# A nanobody against a bacterial SnoaL-like domain-containing protein

Target: METTQIEAKAKEFIDALHALEQGRADDANQLAALFAQNATLRNAALDNKEAEIKGADQILRFWIEYKETLGEVFSRFHHVIASDKAAGLFWTTTGVNPAGEAVNYHGSTLLQFGSEGKIEFFRGYYDTRELVVKSDS

Starting nanobody, numbered sequentially along the chain: QVQLQESGGGLVQPGGSLRLSCAASGTSVEDNAMGWYRQAPGKERELVASIMSDDTIRYAESVEGRFTISRDNVKNTLYLQMNSLKPEDTAMYYCRDVEKFSWGQGTQVTVSS

In silico complex, binder last:
Amino acid sequence: METTQIEAKAKEFIDALHALEQGRADDANQLAALFAQNATLRNAALDNKEAEIKGADQILRFWIEYKETLGEVFSRFHHVIASDKAAGLFWTTTGVNPAGEAVNYHGSTLLQFGSEGKIEFFRGYYDTRELVVKSDS
Amino acid sequence: QVQLQESGGGLVQPGGSLRLSCAASGTSVEDNAMGWYRQAPGKERELVASIMSDDTIRYAESVEGRFTISRDNVKNTLYLQMNSLKPEDTAMYYCRDVEKFSWGQGTQVTVSS
């Protein structure tokens, strides 16, 4: 696919994620529909495992759990970088989870697309640095 | 601090039109994702329309084709043009800064003959 087509597909993912973040758990259906039937997903929430989530049903469940766990959040995407098969997304997510705790983290996502424009592979990379730079003392 | 003040609600007959306004301060309607939400009696608050900083717009299915979200970046104001209003549109309408999780106080829209 052309890089502009990959950029458009990444934008579809971003828009569907925003819809889930602004909406309810059943908005996960349209986000999951962007994934190929046999797609795989890895995410930092699966830390300390080489586990993959595979297939449309498990990916839908993952996005439902994303909404239920993070609650009211917003992901601001700073950069999207595309090749002929893949996009790198760079983001910051902020908000308040259902327990009332602040959510504030950043990272990147790799999306790899098949020939039909569906996501075949997703991997989230969290930036584990929520460091506050020490001020002068 | 974000302050959002809605106006433009009222009583209207079915098929009528209203334009809601949301004057914002302490935030930028241009730079932040903004939205209109509504809550009918006995129901959950729901998204009506949103507009992202890149002008991407989303509508609830129940209002698509009838409602139009827009903004005036000079006036720092968000709008909702509501056409072909139905009794089911009766609700309190709220402006929201989606990124700062801030709400206005709401403006009542009542569609009744």
């Amino acid at each position: 696919m052309e890089t502009t087509q990959i950029e458009a597909k990444a934008k579809e993912f971003i828009d569907a994620l925003h819809a889930l973040e602004q909406g309810r758990a059943d908005d996960a259906n349209q986000l999951a529909a962007l994934f190929a039937q046999n797609a795989t997903l890895r995410n930092a929430a699966l830390d300390n495992k080489e586990a993959e989530i595979k297939g449309a049903d498990q990916i839908l469940r993952f996005w439902i759990e994303y909404k239920e766990t993070l609650g009211e959040v917003f992901s601001r995407f700073h950069h999207v970088i595309a090749s002929d098969k893949a996009a790198g997304l760079f983001w910051t997510t902020t908000g308040v989870n259902p327990a009332g705790e602040a959510v504030n983290y950043h990272g990147s996502t790799l999306l790899q697309f098949g020939s039909e424009g569906k996501i075949e592979f997703f991997r989230g990379y969290y930036d584990t640095r929520e460091l506050v730079v020490k001020s002068d003392s | 601090q974000v302050q959002l003040q809605e106006s433009g609600g009222g009583l209207v007959q079915p098929g009528g039109s209203l334009r809601l306004s949301c004057a914002a301060s302490g935030t930028s309607v241009e730079d932040n994702a903004m939205g209109w939400y509504r809550q009918a009696p006995g129901k959950e608050r729901e998204l009506v329309a949103s507009i992202m900083s890149d002008d991407t717009i989303r509508y609830a299915e129940s209002v698509e084709g009838r409602f139009t979200i827009s903004r005036d970046n000079v006036k720092n104001t968000l709008y909702l043009q509501m056409n072909s209003l139905k009794p089911e549109d009766t609700a309190m309408y709220y402006c929201r800064d989606v990124e700062k999780f801030s709400w206005g106080q709401g403006t009542q829209v009542t569609v009744s003959s």

All structures and binding outcomes here are computational predictions, and none has been measured.

## Charged positions in CDR2 and CDR3

True or false: the CDR3 variant p.Glu99Gly and its parent, the starting design, bind about equally?

Prediction: false, it binds far worse. The binder's Glu99 lies against target Phe74 and forms a salt bridge with Arg76. Glycine can do neither, and no reliable pose emerges.

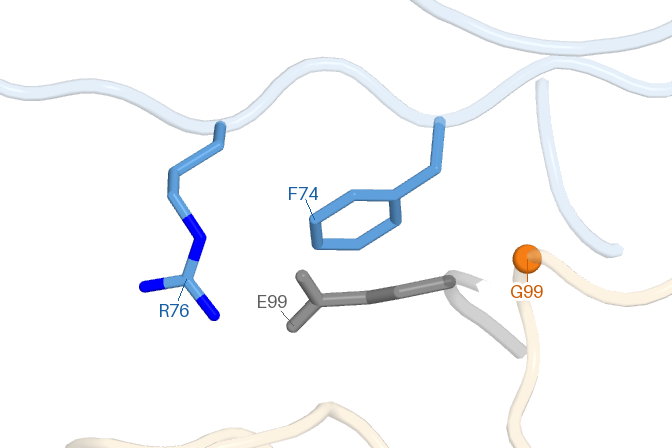
p.Glu99Gly on the parent's pose near Phe74 and Arg76, with the old side chain gray, the new one orange and target residues blue. Each close-up shows one of several predicted models, with close polar atoms joined by dashes; the description keeps to bonds found in a majority of the models.

Will p.Asp54Glu in CDR2 let the binder engage more strongly?

Prediction: no, less strongly. Asp54 pairs with Lys11 on a target helix. Glutamate keeps the charge, yet the complex becomes uncertain, suggesting that side-chain length matters too.

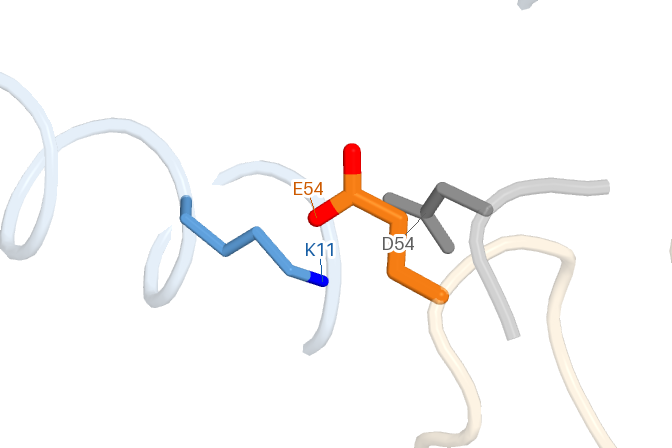
p.Asp54Glu beside target Lys11.

How does p.Glu99Leu compare with the parent?

Prediction: it binds much more weakly. Leucine could in principle cover target Phe74, but it cannot pair with Arg76, and the model finds no convincing placement. Hydrophobic bulk seems a poor substitute for the acid.

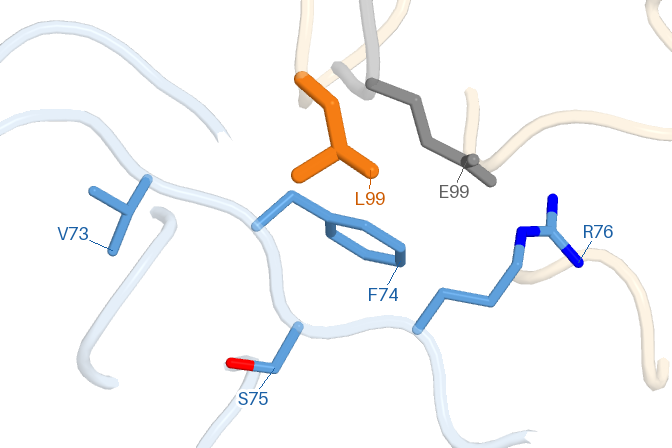
p.Glu99Leu on the parent's pose near target Phe74 and Arg76.

Is p.Phe101Val in CDR3 beneficial, detrimental or neutral?

Prediction: neutral. Phe101 rests on target Glu72, Val73, Thr94 and Gly95, while the smaller valine touches Gly95 and Val96. A ring appears dispensable, but without a gain the parent stays.

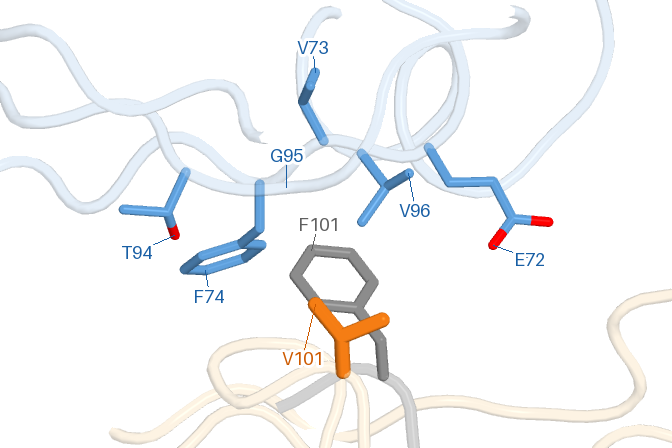
p.Phe101Val among target Glu72, Thr94, Gly95 and Val96.

## Around the target's Gln22, Phe74 and Arg76

Which binds more tightly, the CDR2 variant p.Met52Gln/p.Ser53Asn or the parent?

Prediction: the variant, which becomes the parent. Met52 packs against target His18 and Phe74; glutamine keeps His18 and hydrogen-bonds to Gln22. Asn53 settles against Arg76, which serine only grazes. Either substitution could account for the gain.

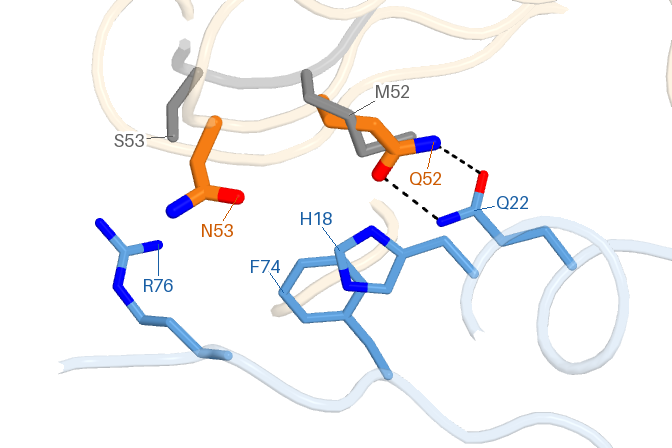
p.Met52Gln/p.Ser53Asn with target His18, Gln22, Phe74 and Arg76.

What is the likely effect of p.Glu99Lys?

Prediction: a large loss in binding. A positive charge replaces the acid that pairs with target Arg76, and no dependable pose results. Repulsion may contribute, but the glycine and leucine variants suggest that losing the acid is enough.

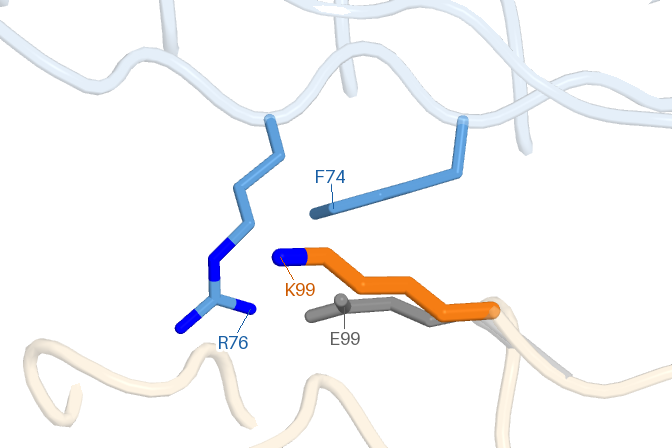
p.Glu99Lys on the parent's pose near target Phe74 and Arg76.

True or false: p.Gln52Leu/p.Asp54Ser binds about as well as the parent?

Prediction: false, it binds far worse. Leucine cannot make Gln52's hydrogen bond to target Gln22, and serine lacks the charge Asp54 offers Lys11. The pose is unresolved, and the two effects cannot be separated.

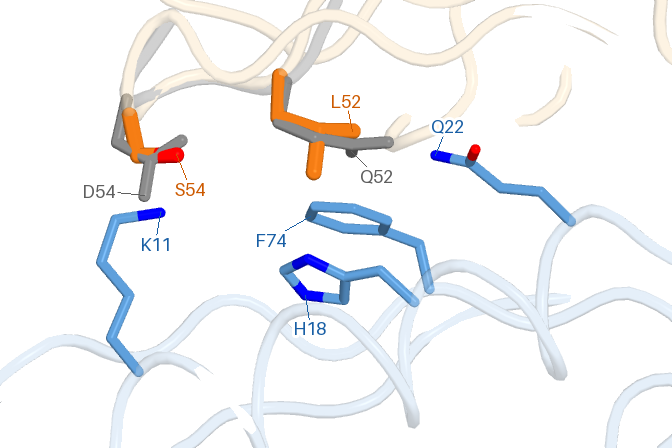
p.Gln52Leu/p.Asp54Ser with target Lys11, His18, Gln22 and Phe74.

Will p.Ala33Gly in CDR1 strengthen binding?

Prediction: no, it weakens it greatly. Ala33's methyl group sits against target Phe74. Glycine removes that packing and may loosen the loop, either of which could explain why no clear binding mode appears.

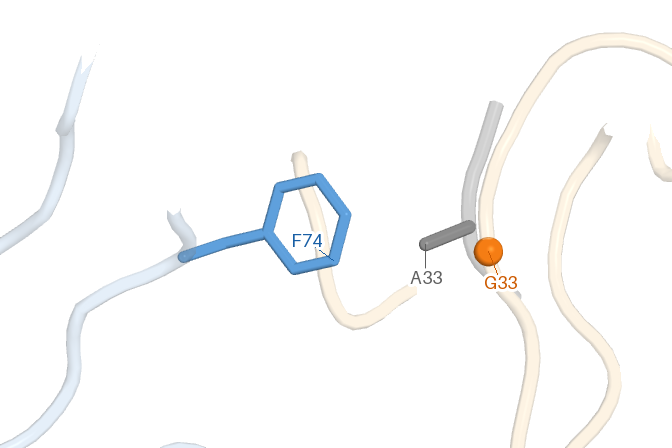
p.Ala33Gly beside target Phe74.

How does the CDR3 variant p.Arg96Met bind relative to the parent?

Prediction: about the same, so it is not kept. The binder's Arg96 forms a salt bridge with target Glu72, whereas methionine finds no lasting partner. A new bridge between binder Arg58 and target Asp27 may compensate.

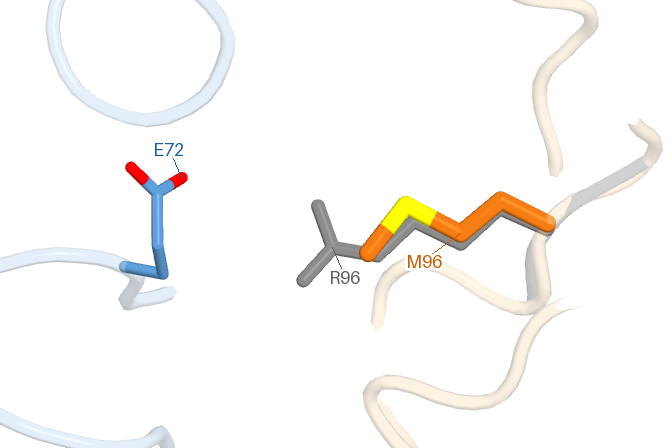
p.Arg96Met near target Glu72.

Is p.Asn32Trp in CDR1 beneficial, detrimental or neutral?

Prediction: strongly detrimental. Asn32 only brushes target Arg76, so lost contact hardly explains the result. The tryptophan variant cannot be placed with confidence, perhaps because its large ring crowds the loop.

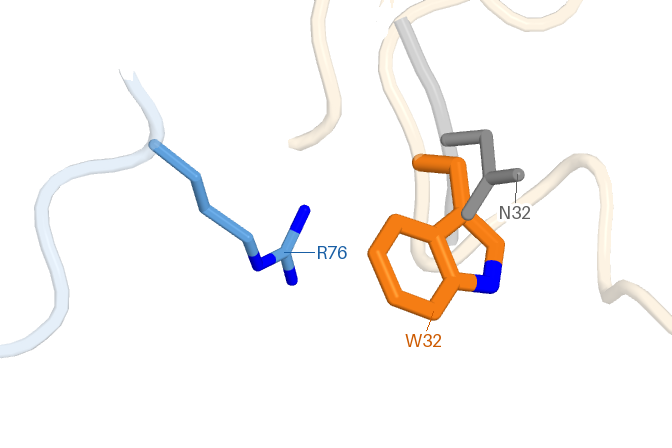
p.Asn32Trp near target Arg76.

## The helical face and the neighbouring strands

Which binds more tightly, p.Arg58Phe in CDR2 or the parent?

Prediction: the variant, and it is carried forward. Arg58 touches target Ala19 and hydrogen-bonds to the backbone of Asp15. Phenylalanine gives up that bond but spreads across Asp15, His18, Ala19 and Gln22. A flat ring seems to cover this helix better than a flexible, charged chain.

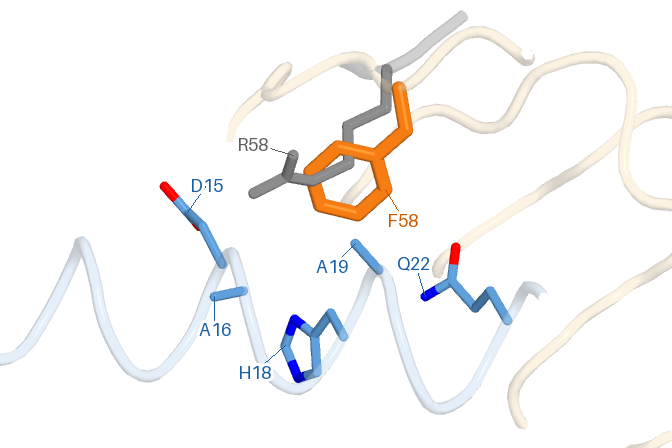
p.Arg58Phe against target Asp15, His18, Ala19 and Gln22.

What is the likely effect of p.Val98His in CDR3?

Prediction: a large loss. Val98 touches both target Gln22 and Phe74, while histidine keeps only Gln22. Added packing of binder Gln52 on His18 and Asn53 on Arg76 does not make up for it. The spot probably suits a compact, nonpolar group.

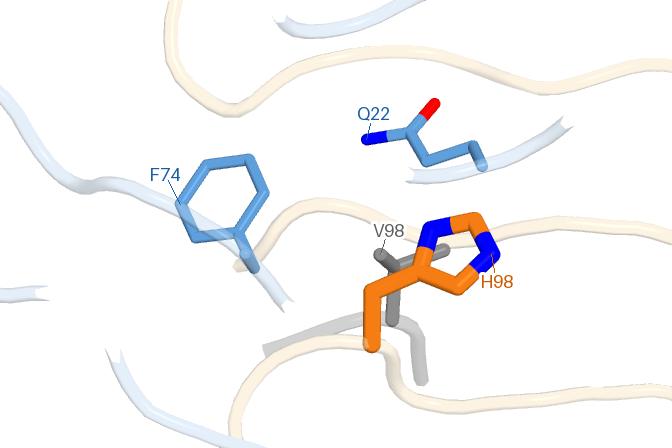
p.Val98His with target Gln22 and Phe74.

True or false: p.Thr56Tyr in CDR2 leaves binding about where the parent has it?

Prediction: false, binding is far worse. Thr56 hydrogen-bonds to target Lys11. Tyrosine also has a hydroxyl, but presumably holds it too far out, and the modelled complex is unreliable.

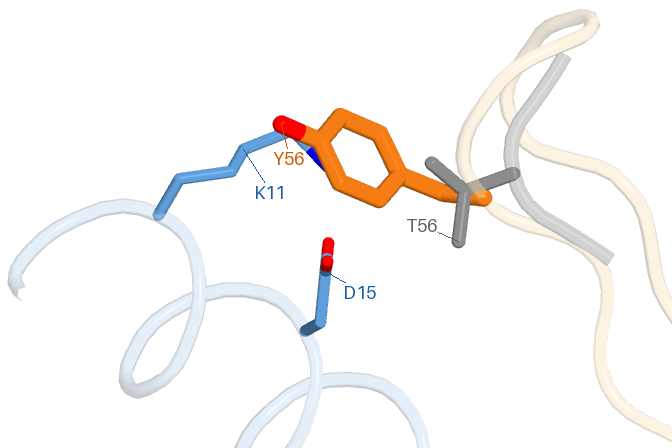
p.Thr56Tyr on the parent's pose near target Lys11 and Asp15.

Will p.Phe101Pro let the binder engage more strongly?

Prediction: no, far less strongly. In this parent, Phe101 contacts target Val73, Phe74, Thr94 and Gly95. Proline reaches only Val96, though binder Glu99 gains a backbone hydrogen bond to Thr94. Since valine is tolerated, proline's constrained backbone is a likelier cause than its size.

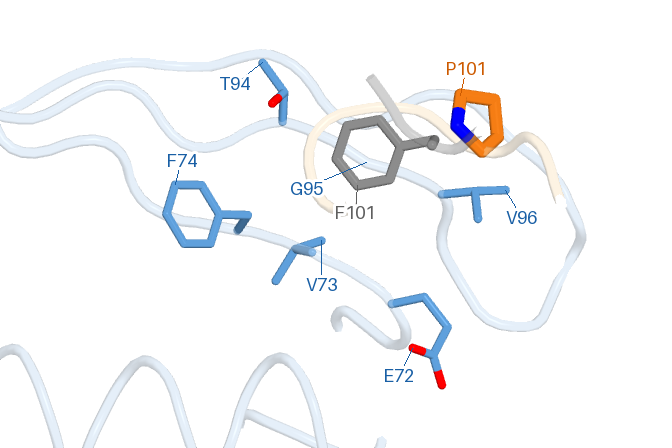
p.Phe101Pro among target Val73, Phe74, Thr94, Gly95 and Val96.

How does p.Gln52Met/p.Phe58Lys compare with the parent?

Prediction: it binds much more weakly. Met52 packs on target His18, Gln22 and Phe74 but lacks glutamine's hydrogen bond, and Lys58 holds none of the ring's helix contacts. Binder Tyr37, Leu47 and Val98 also lose touch with Gln22. The loss may reflect this wider disruption and cannot be assigned to either substitution alone.

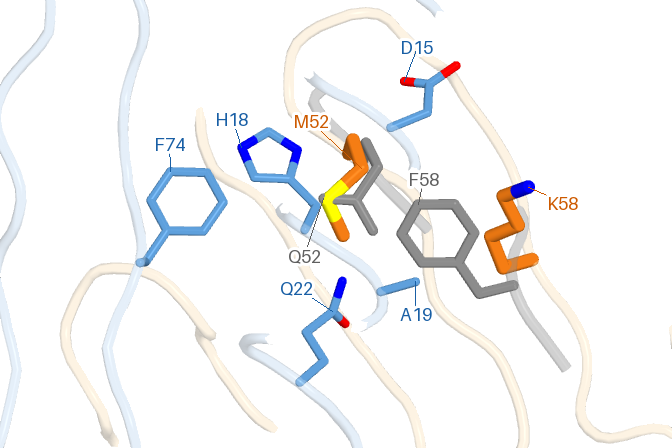
p.Gln52Met/p.Phe58Lys with target Asp15, His18, Ala19, Gln22 and Phe74.

## The strand carrying Glu72, Phe74 and Arg76

Is p.Asn53Asp in CDR2 beneficial, detrimental or neutral?

Prediction: beneficial, making this the new parent. Asn53 now only skims target Arg76, whereas aspartate forms a salt bridge with it. The two side chains are nearly the same shape, so charge is the likely reason.

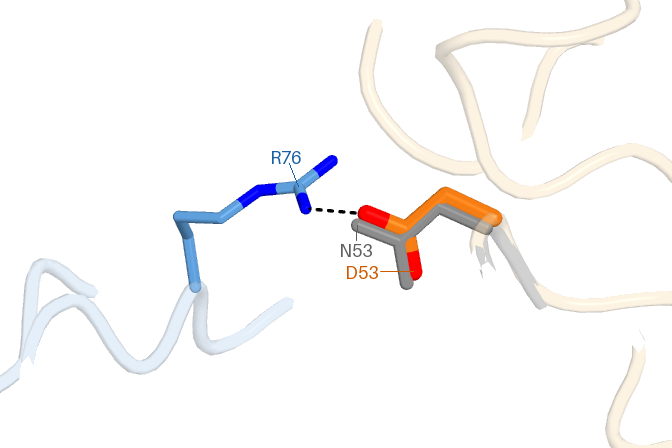
p.Asn53Asp beside target Arg76.

Which binds more tightly, p.Phe101Tyr or the parent?

Prediction: the variant, which takes over as parent. Phe101 lies on target Val73, Thr94 and Gly95; tyrosine packs on Glu72 and Val96 and hydrogen-bonds to Glu72. Binder Arg96 loses its salt bridge to that glutamate, apparently an affordable trade, as p.Arg96Met also suggests.

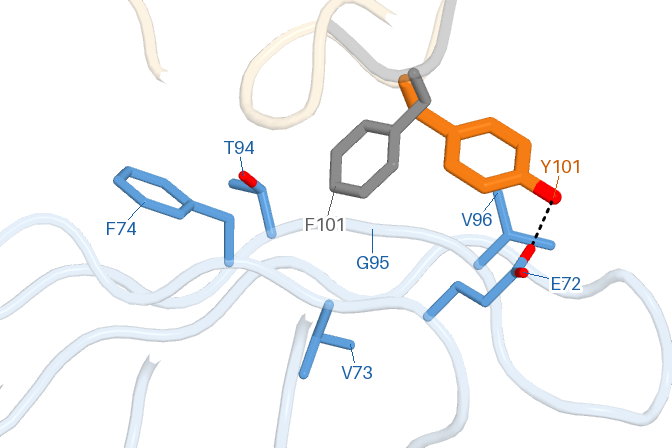
p.Phe101Tyr among target Glu72, Val73, Thr94, Gly95 and Val96.

What is the likely effect of p.Val98Thr/p.Glu99Tyr?

Prediction: a large loss, so the parent stands. Threonine adds polarity where Val98 meets target Gln22 and Phe74, and tyrosine removes the charge Glu99 presents to Arg76. No trustworthy pose remains. This fits the other Glu99 variants, but leaves threonine's own effect unknown.

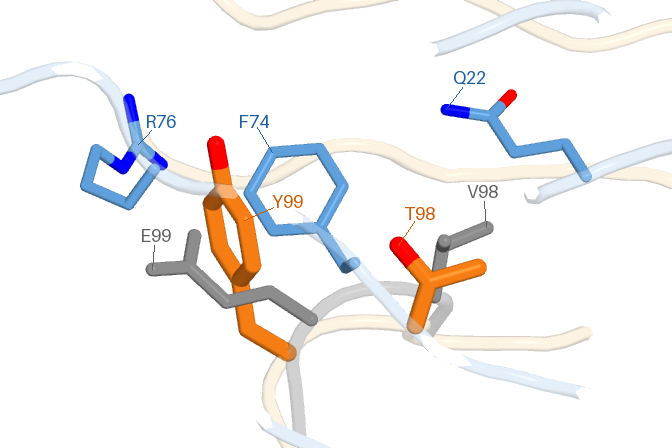
p.Val98Thr/p.Glu99Tyr on the parent's pose near target Gln22, Phe74 and Arg76.

## What this target wants

The best design is p.Met52Gln/p.Ser53Asp/p.Arg58Phe/p.Phe101Tyr relative to the start. It has a confidently modelled interface and is predicted to bind far better.

Its sequence: QVQLQESGGGLVQPGGSLRLSCAASGTSVEDNAMGWYRQAPGKERELVASIQDDDTIFYAESVEGRFTISRDNVKNTLYLQMNSLKPEDTAMYYCRDVEKYSWGQGTQVTVSS

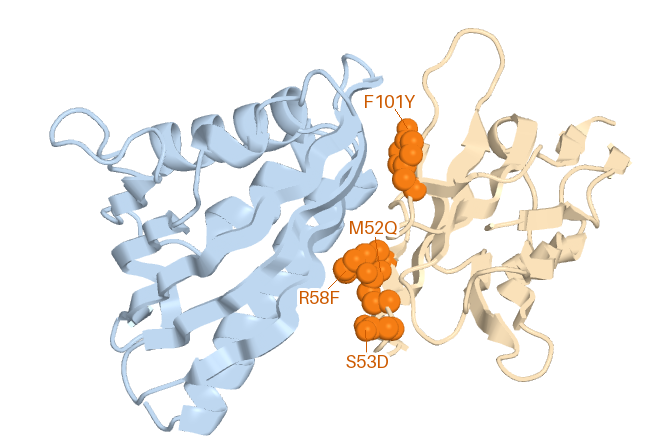
The final complex, with the target pale blue, the binder pale orange and side chains that differ from the start as orange spheres.

The predictions favor acids facing the target's positive charges. Binder Asp53 and Glu99 pair with Arg76, which also hydrogen-bonds to the backbone of binder Asp31. Target Lys11 takes the short side chains of Asp54 and Thr56.

On the target helix, they favor an aromatic ring at binder position 58 and polar partners for Gln22. Binder Ser50 and Gln52 hydrogen-bond to that residue, while framework Tyr37 bonds to its backbone and Leu47 packs alongside.

On the strands, target Phe74 appears to want the small nonpolar side chains of binder Ala33 and Val98. Target Glu72 suits a hydrogen-bonding Tyr101 and pairs with framework Arg45, while the bridge from binder Arg96 looks expendable.

The predictions argue against replacing the binder's Glu99, lengthening Asp54, putting large rings at 32, 56 or 98, and using glycine at 33 or proline at 101.